Side-chain changes in a minibinder against a DUF1905 protein

A histidine stood out from one helix of the target, with an arginine and a tyrosine a turn away. The target was a bacterial DUF1905 domain-containing protein, and the design was a helical minibinder of 93 residues. All structures and binding effects described here were computed predictions, not measurements.

Target sequence: MHRFSAVIKIIGVNPYVHVPEDVLKAVYKQAGKDRGKIPVQITIDGHAFPQTLIKYSGDWRLYLNTPMRKAAGKEVGDTAIFEIAYDAVSREIPMHPKFKTALTKNKEAETVFEGLRPSLKQEIVRYLSHLKTEESLERNVVRAINFLLGKERFIGRDKP

Starting binder sequence: SEEEIEKKKREAMKEFEEKVEKALETAKNLDEFVEALYVYMSRIARKYFEDEDSDEYDEIQEPFFNYIDNQIDKAIELIKSGDLEGIKWALEQ

This is the structural model for those sequences.
Amino acid sequence: MHRFSAVIKIIGVNPYVHVPEDVLKAVYKQAGKDRGKIPVQITIDGHAFPQTLIKYSGDWRLYLNTPMRKAAGKEVGDTAIFEIAYDAVSREIPMHPKFKTALTKNKEAETVFEGLRPSLKQEIVRYLSHLKTEESLERNVVRAINFLLGKERFIGRDKP
Amino acid sequence: SEEEIEKKKREAMKEFEEKVEKALETAKNLDEFVEALYVYMSRIARKYFEDEDSDEYDEIQEPFFNYIDNQIDKAIELIKSGDLEGIKWALEQ
């Protein structure tokens, strides 16, 4: 992992840090890429999290969500010690088991899902994974399957 | 141009923040709030960046996801720290 110190900044409502150029180059080399978003494993004062390294508004940024900052005891304006490395293992948000099961039971829907652009797959998977109640999750898994089959609107979209 | 893309990103984020504030005020429970966040994210990202396969779409989607994560965690913390009635209301909805 590559180590650096950074001051936690904020843009709009999103806390972030700039990644030093030498660390950035090392992470891209590990990923075998020269541009685009990169999945990373980070530590913040020794606390480990998965995250994405992304270019936003002309700058390379490592966004810091609330759980990350709480675990490290850090706030905007604080300096923290970061470690970062390319994470070849963690690429997608884990699919909720009930959604995975529903896709396995409906081959047509599964085929459609596998053919979706990555951004839409992530929207569906993330949305379902954020639902807290069993009733809401079960209802929305059915809605997602119907959406994939072209029978229902879902998360603000008419069709897959 | 790079300046036009950056202006669009700033405008998109501002609009999303405004819609999220409205969703927080109008949602009746956590799952309704979560749905509103994803509906607004999808609508706004597509409004400003029509090509969903573009680098620009990916570049706006990530800070939107980060903001969504923060807002959901904040809502959960408010529910957990609320009085018994607040907790029951949120769980029953």

That histidine was the target's His130, and its neighbours were Arg126 and Tyr127. The binder's second and third helices lay against this group, and the third continued across the target's strands at Ile54, Tyr56 and Tyr63. Each trial made several substitutions in the binder and was compared with the parent, meaning the best design so far.

In trial 1, p.Lys9Arg + p.Arg10Lys + p.Phe65Leu + p.Glu77Gln left predicted binding about unchanged. Leucine at 65 still rested against the target's Gln122 and Arg126, though it no longer reached Glu123. Gln77 gave up a salt bridge to the target's Lys70. Neither contact seemed essential, and the parent was kept.

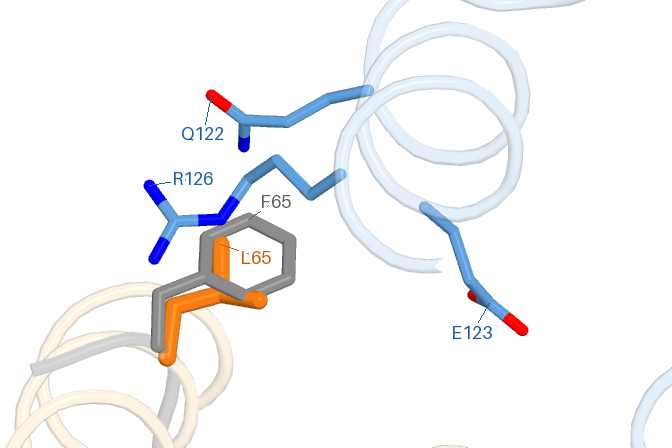
The binder's p.Phe65Leu beside target Gln122, Glu123 and Arg126, with the old side chain gray, the new one orange and target residues blue. The close-ups each come from a single predicted structure, whose polar contacts are dashed; the text follows the consensus of the predictions, so the two can differ.

Trial 2 checked p.Asp31Lys + p.Met41Thr + p.Leu91Val, which looked like a large downgrade in predicted binding. The binder's Asp31 had hydrogen-bonded to the target's Thr133, Ser136 and nearby backbone. Lysine lost these bonds and brought a positive charge close to the target's Arg139 and Arg143, a plausible penalty. The shorter Thr41 also hardly reached the target's Glu123, while position 91 lay outside the interface.

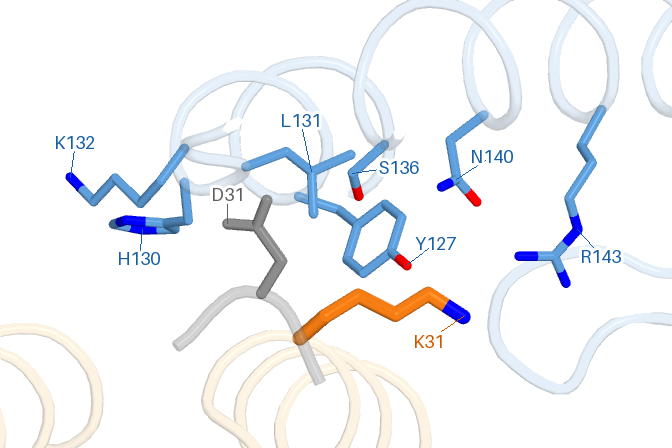
The binder's p.Asp31Lys with target Lys132, Ser136 and Arg143.

In trial 3, the computed consequence of p.Asp31Val + p.Val34Arg + p.Tyr67Trp was a large loss of binding. Valine has no polar side-chain atoms with which to replace the bonds of Asp31. The binder's Val34 had nestled among the target's Tyr127, His130 and Leu131, whereas arginine held only His130, and the binder's Tyr38 lost its own contact with that histidine. Trp67 added contact with the target's Asn14, so the damage probably lay on the second helix.

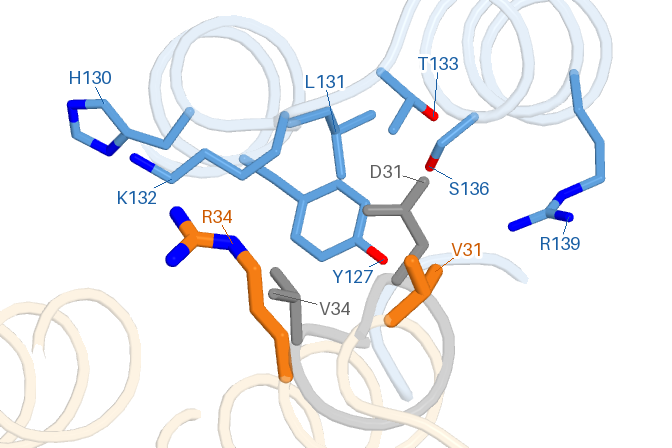
The binder's p.Asp31Val + p.Val34Arg among target Tyr127, His130, Leu131 and Ser136.

Trial 4 evaluated p.Glu52Arg + p.Ile60Leu + p.Tyr67Leu, and this binder was predicted to bind about as strongly as the parent. Arginine at loop position 52 replaced salt bridges to the target's Arg117 and Arg157 with like-charge neighbours. Leu60 let go of the target's Tyr56, while Leu67 stayed on Val13. The contacts did not explain why the charge reversal cost so little, and the parent remained.

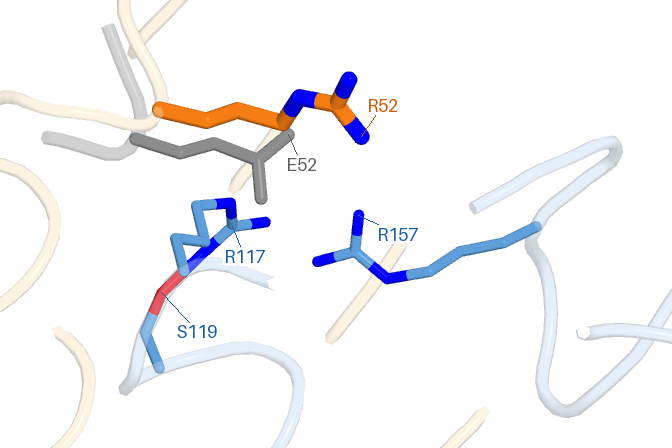
The binder's p.Glu52Arg near target Arg117, Ser119 and Arg157.

The p.Glu2Lys + p.Glu17Arg + p.Asp31Asn + p.Glu52Leu variant of trial 5 looked like a worse binder in the model. Asn31 kept bonds to the target's Thr133 and the Lys132 backbone but lost the one to Ser136, and Leu52 left the interface. Since position 52 had just tolerated arginine, the missing carboxylate at 31 was the likelier cause, although it was not isolated.

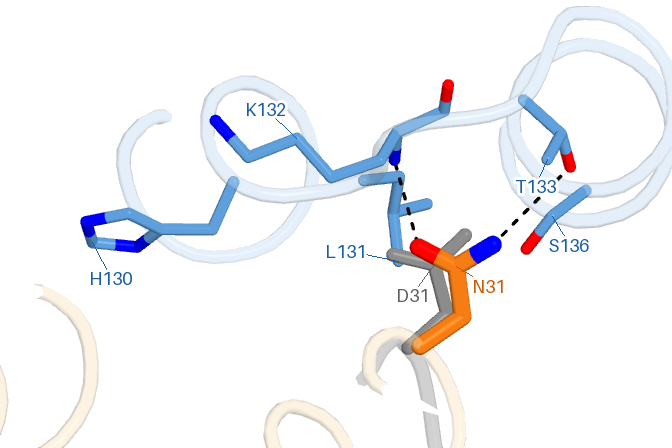
The binder's p.Asp31Asn beside target Lys132, Thr133 and Ser136.

Following p.Tyr38Phe + p.Glu62Leu + p.Pro63Ile in trial 6, the complex showed improved predicted binding. Phe38 lost the hydrogen bond to the target's His130 but kept its ring against Arg126, Tyr127 and His130. Leu62 gave up a salt bridge to the target's Lys37 while staying on Thr52 and Ile54, and Ile63 covered Ile54 and Tyr56 where proline had touched Tyr56 and Tyr63. Aliphatic side chains suit this nonpolar strand surface, and removing a proline can steady a helix. The credit could not be divided, and all three substitutions entered the new parent.

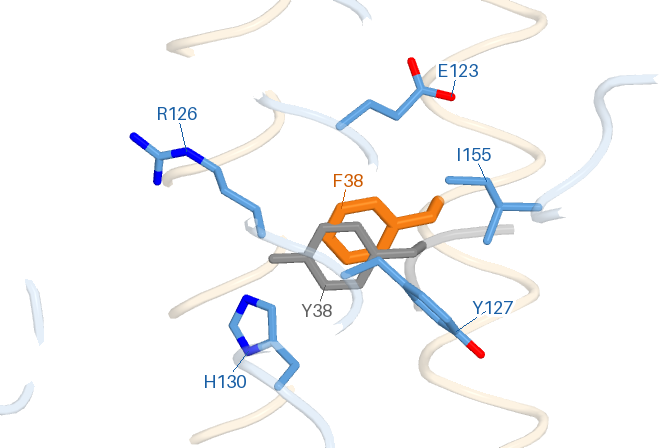
The binder's p.Tyr38Phe against target Arg126, Tyr127 and His130.

In trial 7, predicted binding fell sharply after p.Glu35Met + p.Met41Ile + p.Ile68His. Met35 still lay on the target's Tyr127 but could not keep the glutamate's salt bridge to Arg143. Ile41 lost contact with the target's Glu123, suggesting that a short, branched side chain lacked the reach of methionine. Either loss might have mattered, whereas position 68 only grazed the target before and after.

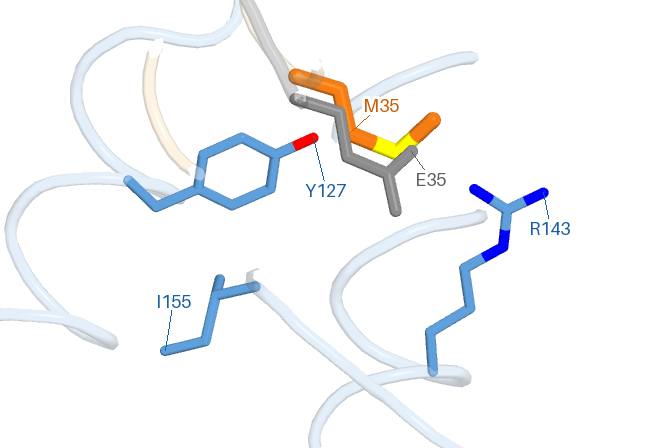
The binder's p.Glu35Met with target Tyr127, Arg143 and Ile155.

Trial 8 checked p.Val39Ile + p.Tyr67Phe + p.Asp73Glu, which made no clear difference to computed binding. Ile39 stayed on the target's Ile155 and Gly156, and Phe67 on Val13 and Asn14. Glu73 exchanged a hydrogen bond to the target's Thr66 for a salt bridge to Lys70. These conservative changes largely preserved the interface and were not carried forward.

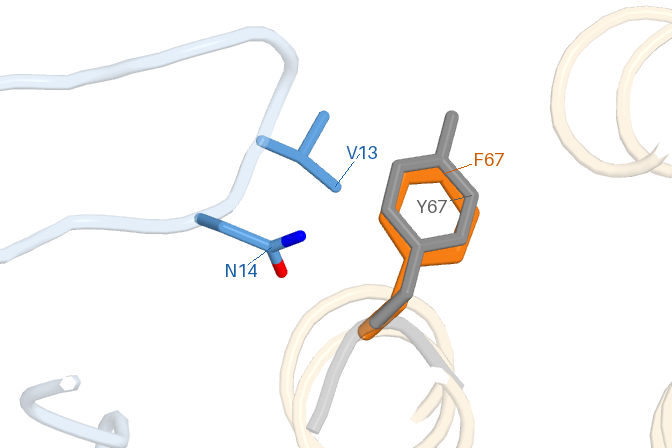
The binder's p.Tyr67Phe beside target Val13 and Asn14.

The predicted effect of p.Met13Leu + p.Gln61Arg + p.Phe65Lys + p.Glu92Gln in trial 9 was a loss of binding. Arg61 formed a salt bridge to the target's Glu123 but abandoned the glutamine's backbone bond to Ser119. The binder's Phe65 had spanned the target's Gln122, Glu123 and Arg126, and lysine touched only Arg126. Leucine had been tolerated here, so placing a positive charge against that arginine may have hurt more than losing the ring.

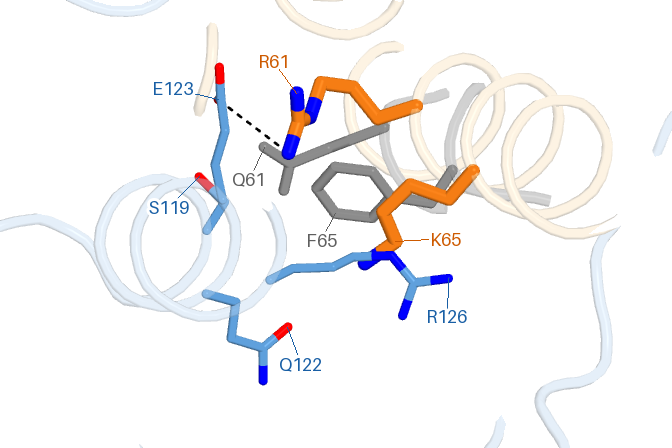
The binder's p.Gln61Arg + p.Phe65Lys along target Ser119, Gln122, Glu123 and Arg126.

Trial 10 evaluated p.Phe38Ser + p.Glu52Met + p.Gln61Asn, which was predicted to bind far more weakly than the parent. Serine at 38 touched only the target's Tyr127, withdrawing from Arg126 and His130. Met52 lost the salt bridge to the target's Arg157, and Asn61 moved from Ser119 to Arg126. Removing a large ring from the middle of the interface was probably the heaviest cost.

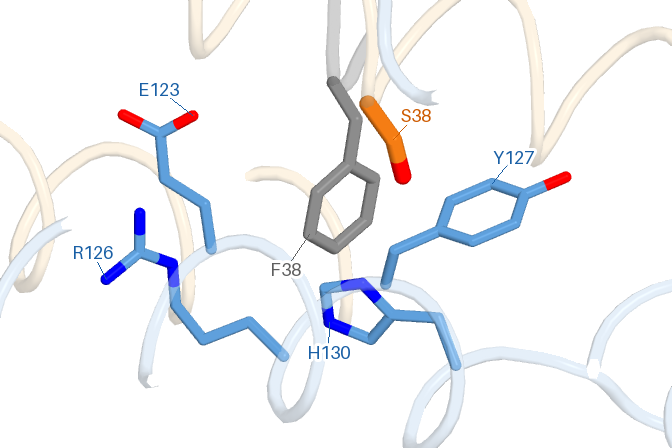
The binder's p.Phe38Ser facing target Arg126, Tyr127 and His130.

The p.Glu35Met + p.Phe38Asn + p.Lys74Pro variant of trial 11 looked like a far worse binder in the prediction. The model could not place it reliably on the target, so no new contacts could be read. It lacked both the acid that had paired with the target's Arg143 and the ring that had met His130, and it carried a proline within the third helix. Any of these could have contributed.

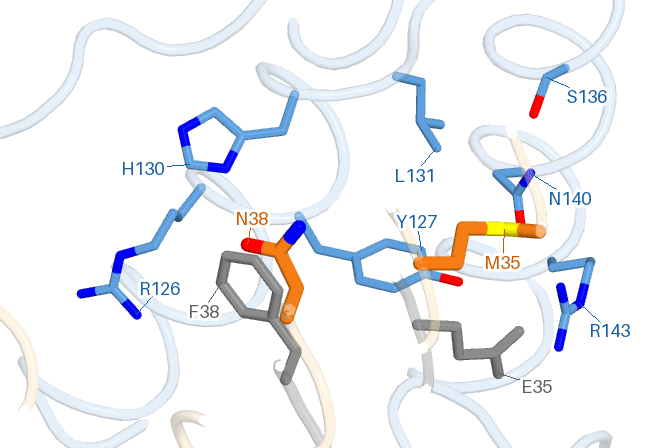
The binder's p.Phe38Asn + p.Glu35Met with target Tyr127, His130 and Arg143.

Following p.Glu6Asn + p.Arg46Lys + p.Asn66Gly + p.Tyr67Gly in trial 12, predicted binding was essentially unchanged. Asn6 lost a bond to the backbone of the target's Ser57, and the glycines gave up packing on Tyr63, Val13 and Asn14. Lys46 drew away from the target's like-charged Arg157, and the binder's Phe16 came to rest on Val13. The lost contacts were either dispensable or offset by these shifts, and the parent stood.

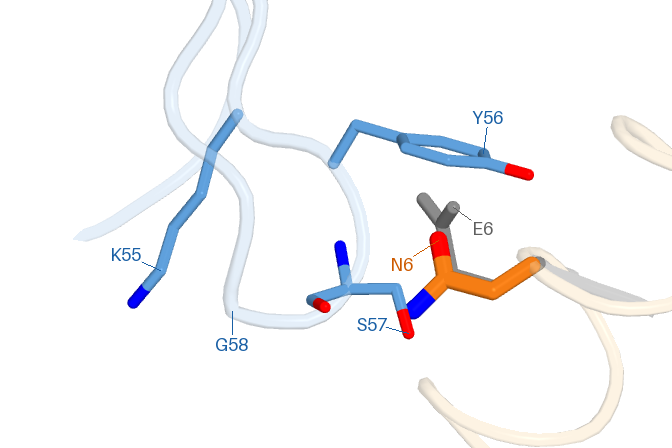
The binder's p.Glu6Asn near target Tyr56, Ser57 and Gly58.

In trial 13, predicted binding improved greatly after p.Phe64Met + p.Phe65Tyr + p.Asn70Glu + p.Lys80Asn. The binder's Asn70 had bonded to the target's Val13 backbone and Asn14. The longer, charged glutamate instead hydrogen-bonded to the target's Thr66, at both backbone and side chain, and formed a salt bridge with Arg69. An acid suits this spot, where a target helix begins and offers backbone donors. Tyr65 lay on the target's Gln122 and Arg126, while positions 64 and 80 made no lasting contact. Glu70 was the most plausible contributor, and all four substitutions passed into the new parent.

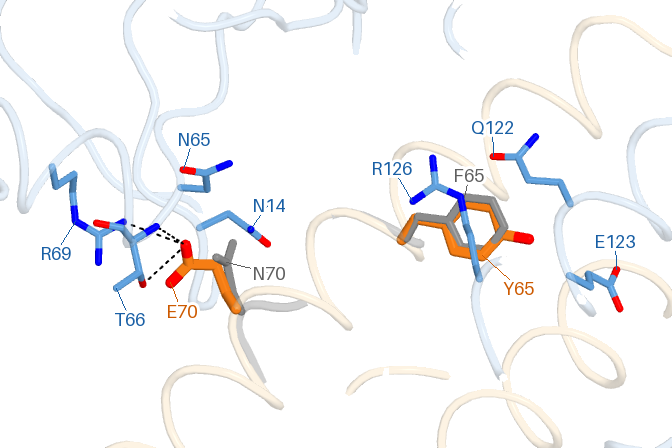
The binder's p.Asn70Glu + p.Phe65Tyr with target Thr66, Arg69, Gln122 and Arg126.

Trial 14 checked p.Glu6Arg + p.Phe38Tyr + p.Glu77Lys, which came out as a downgrade in modelled binding. The restored hydroxyl at 38 bonded to the target's Arg126 and His130, but Arg6 lost the backbone bond to Ser57. Lys77 replaced a salt bridge to the target's Lys70 with a positive charge near Arg69. Neutral glutamine had been tolerated at 77 in the starting design, so repulsion was a reasonable suspect.

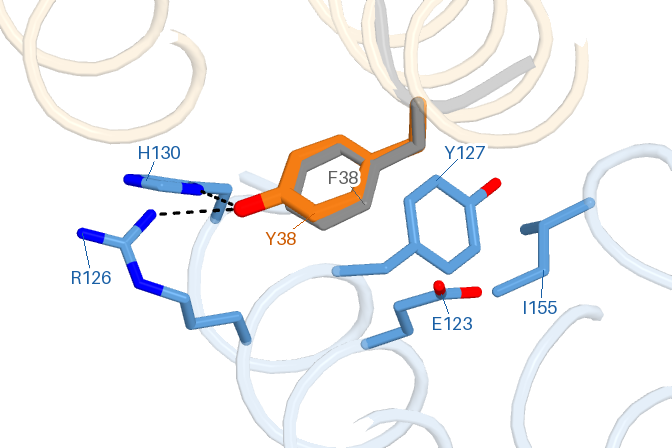
The binder's p.Phe38Tyr beside target Arg126, Tyr127 and His130.

In trial 15, the computed result of p.Arg43Lys + p.Tyr65Phe + p.Glu70Asn was a large loss of binding. Asn70 returned to the target's Val13 and Asn14, surrendering Thr66 and Arg69, while Phe65 regained Glu123. This reversal supported the importance of Tyr65 and Glu70 as a pair but did not separate them. Lys43 also sat near the target's like-charged Arg153 and may have added to the loss.

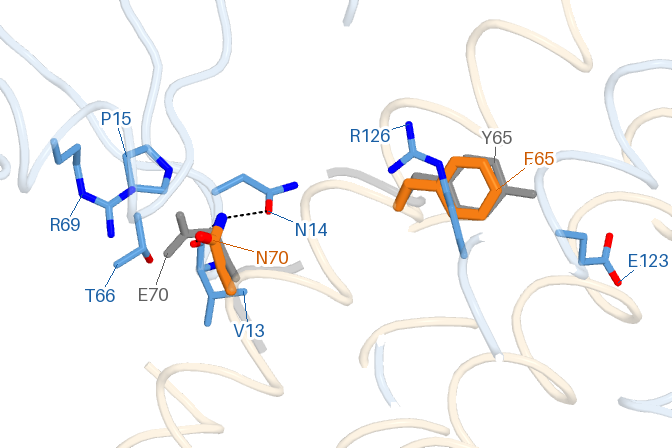
The binder's p.Glu70Asn + p.Tyr65Phe with target Asn14, Thr66, Arg69 and Arg126.

Trial 16 evaluated p.Glu2Asp + p.Phe38His + p.Leu62Ile + p.Asp69Gly, which was predicted to bind more weakly than the parent. His38 kept the ring contacts and bonded to the target's His130, but Gly69 lost the aspartate's bond to that same residue. Asp2 no longer paired with the target's Lys55, while Ile62 stayed on Thr52 and Ile54. The lost polar contacts or the smaller, more polar ring could have been responsible.

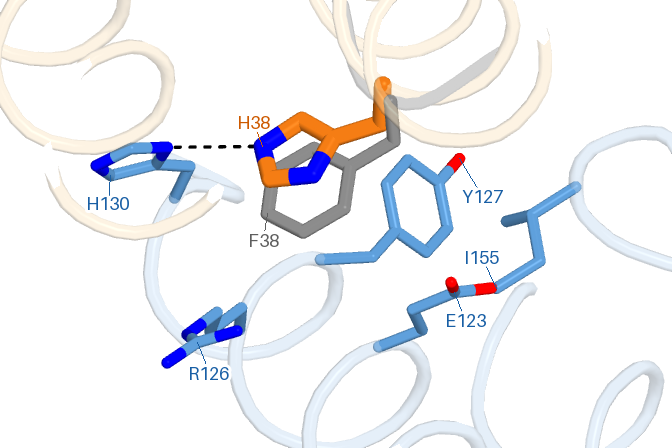
The binder's p.Phe38His against target Arg126, Tyr127 and His130.

The best design overall came from trial 13 and carried p.Tyr38Phe + p.Glu62Leu + p.Pro63Ile + p.Phe64Met + p.Phe65Tyr + p.Asn70Glu + p.Lys80Asn. It was predicted to bind far better than the starting design, with a confidently modelled interface.

Final binder sequence: SEEEIEKKKREAMKEFEEKVEKALETAKNLDEFVEALFVYMSRIARKYFEDEDSDEYDEIQLIMYNYIDEQIDKAIELINSGDLEGIKWALEQ

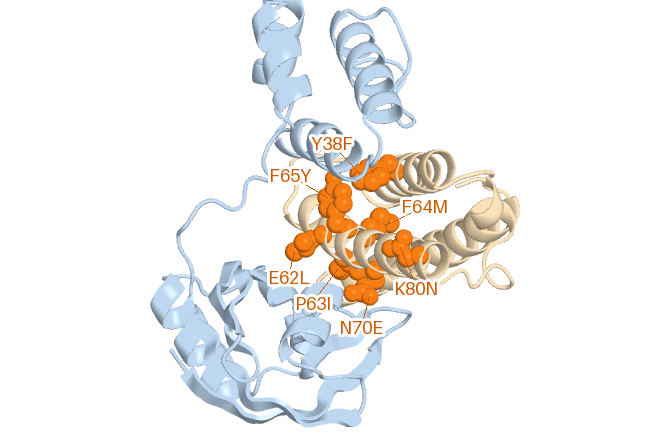
The whole final complex, with the target pale blue, the binder pale orange and side chains that differ from the start as orange spheres.

The predictions favored a nonpolar core bordered by acids, though no substitution was tested alone. At binder position 38 they favored an aromatic ring, phenylalanine in the best design, against the target's Arg126, Tyr127 and His130, supported by Val34, a long Met41 and Tyr65. Aliphatic residues at binder positions 62 and 63 suited the strand surface around the target's Ile54. The favored acids were the binder's Asp31 by target Ser136 and Arg139, Glu35 by target Arg143, and Glu70 by target Thr66 and Arg69. Binder position 67 accepted a wide range of sizes. The predictions argued against removing those acids, putting small polar residues at 38, shortening 41, replacing Gln61, or placing positive charge at binder positions 31, 34, 65 or 77.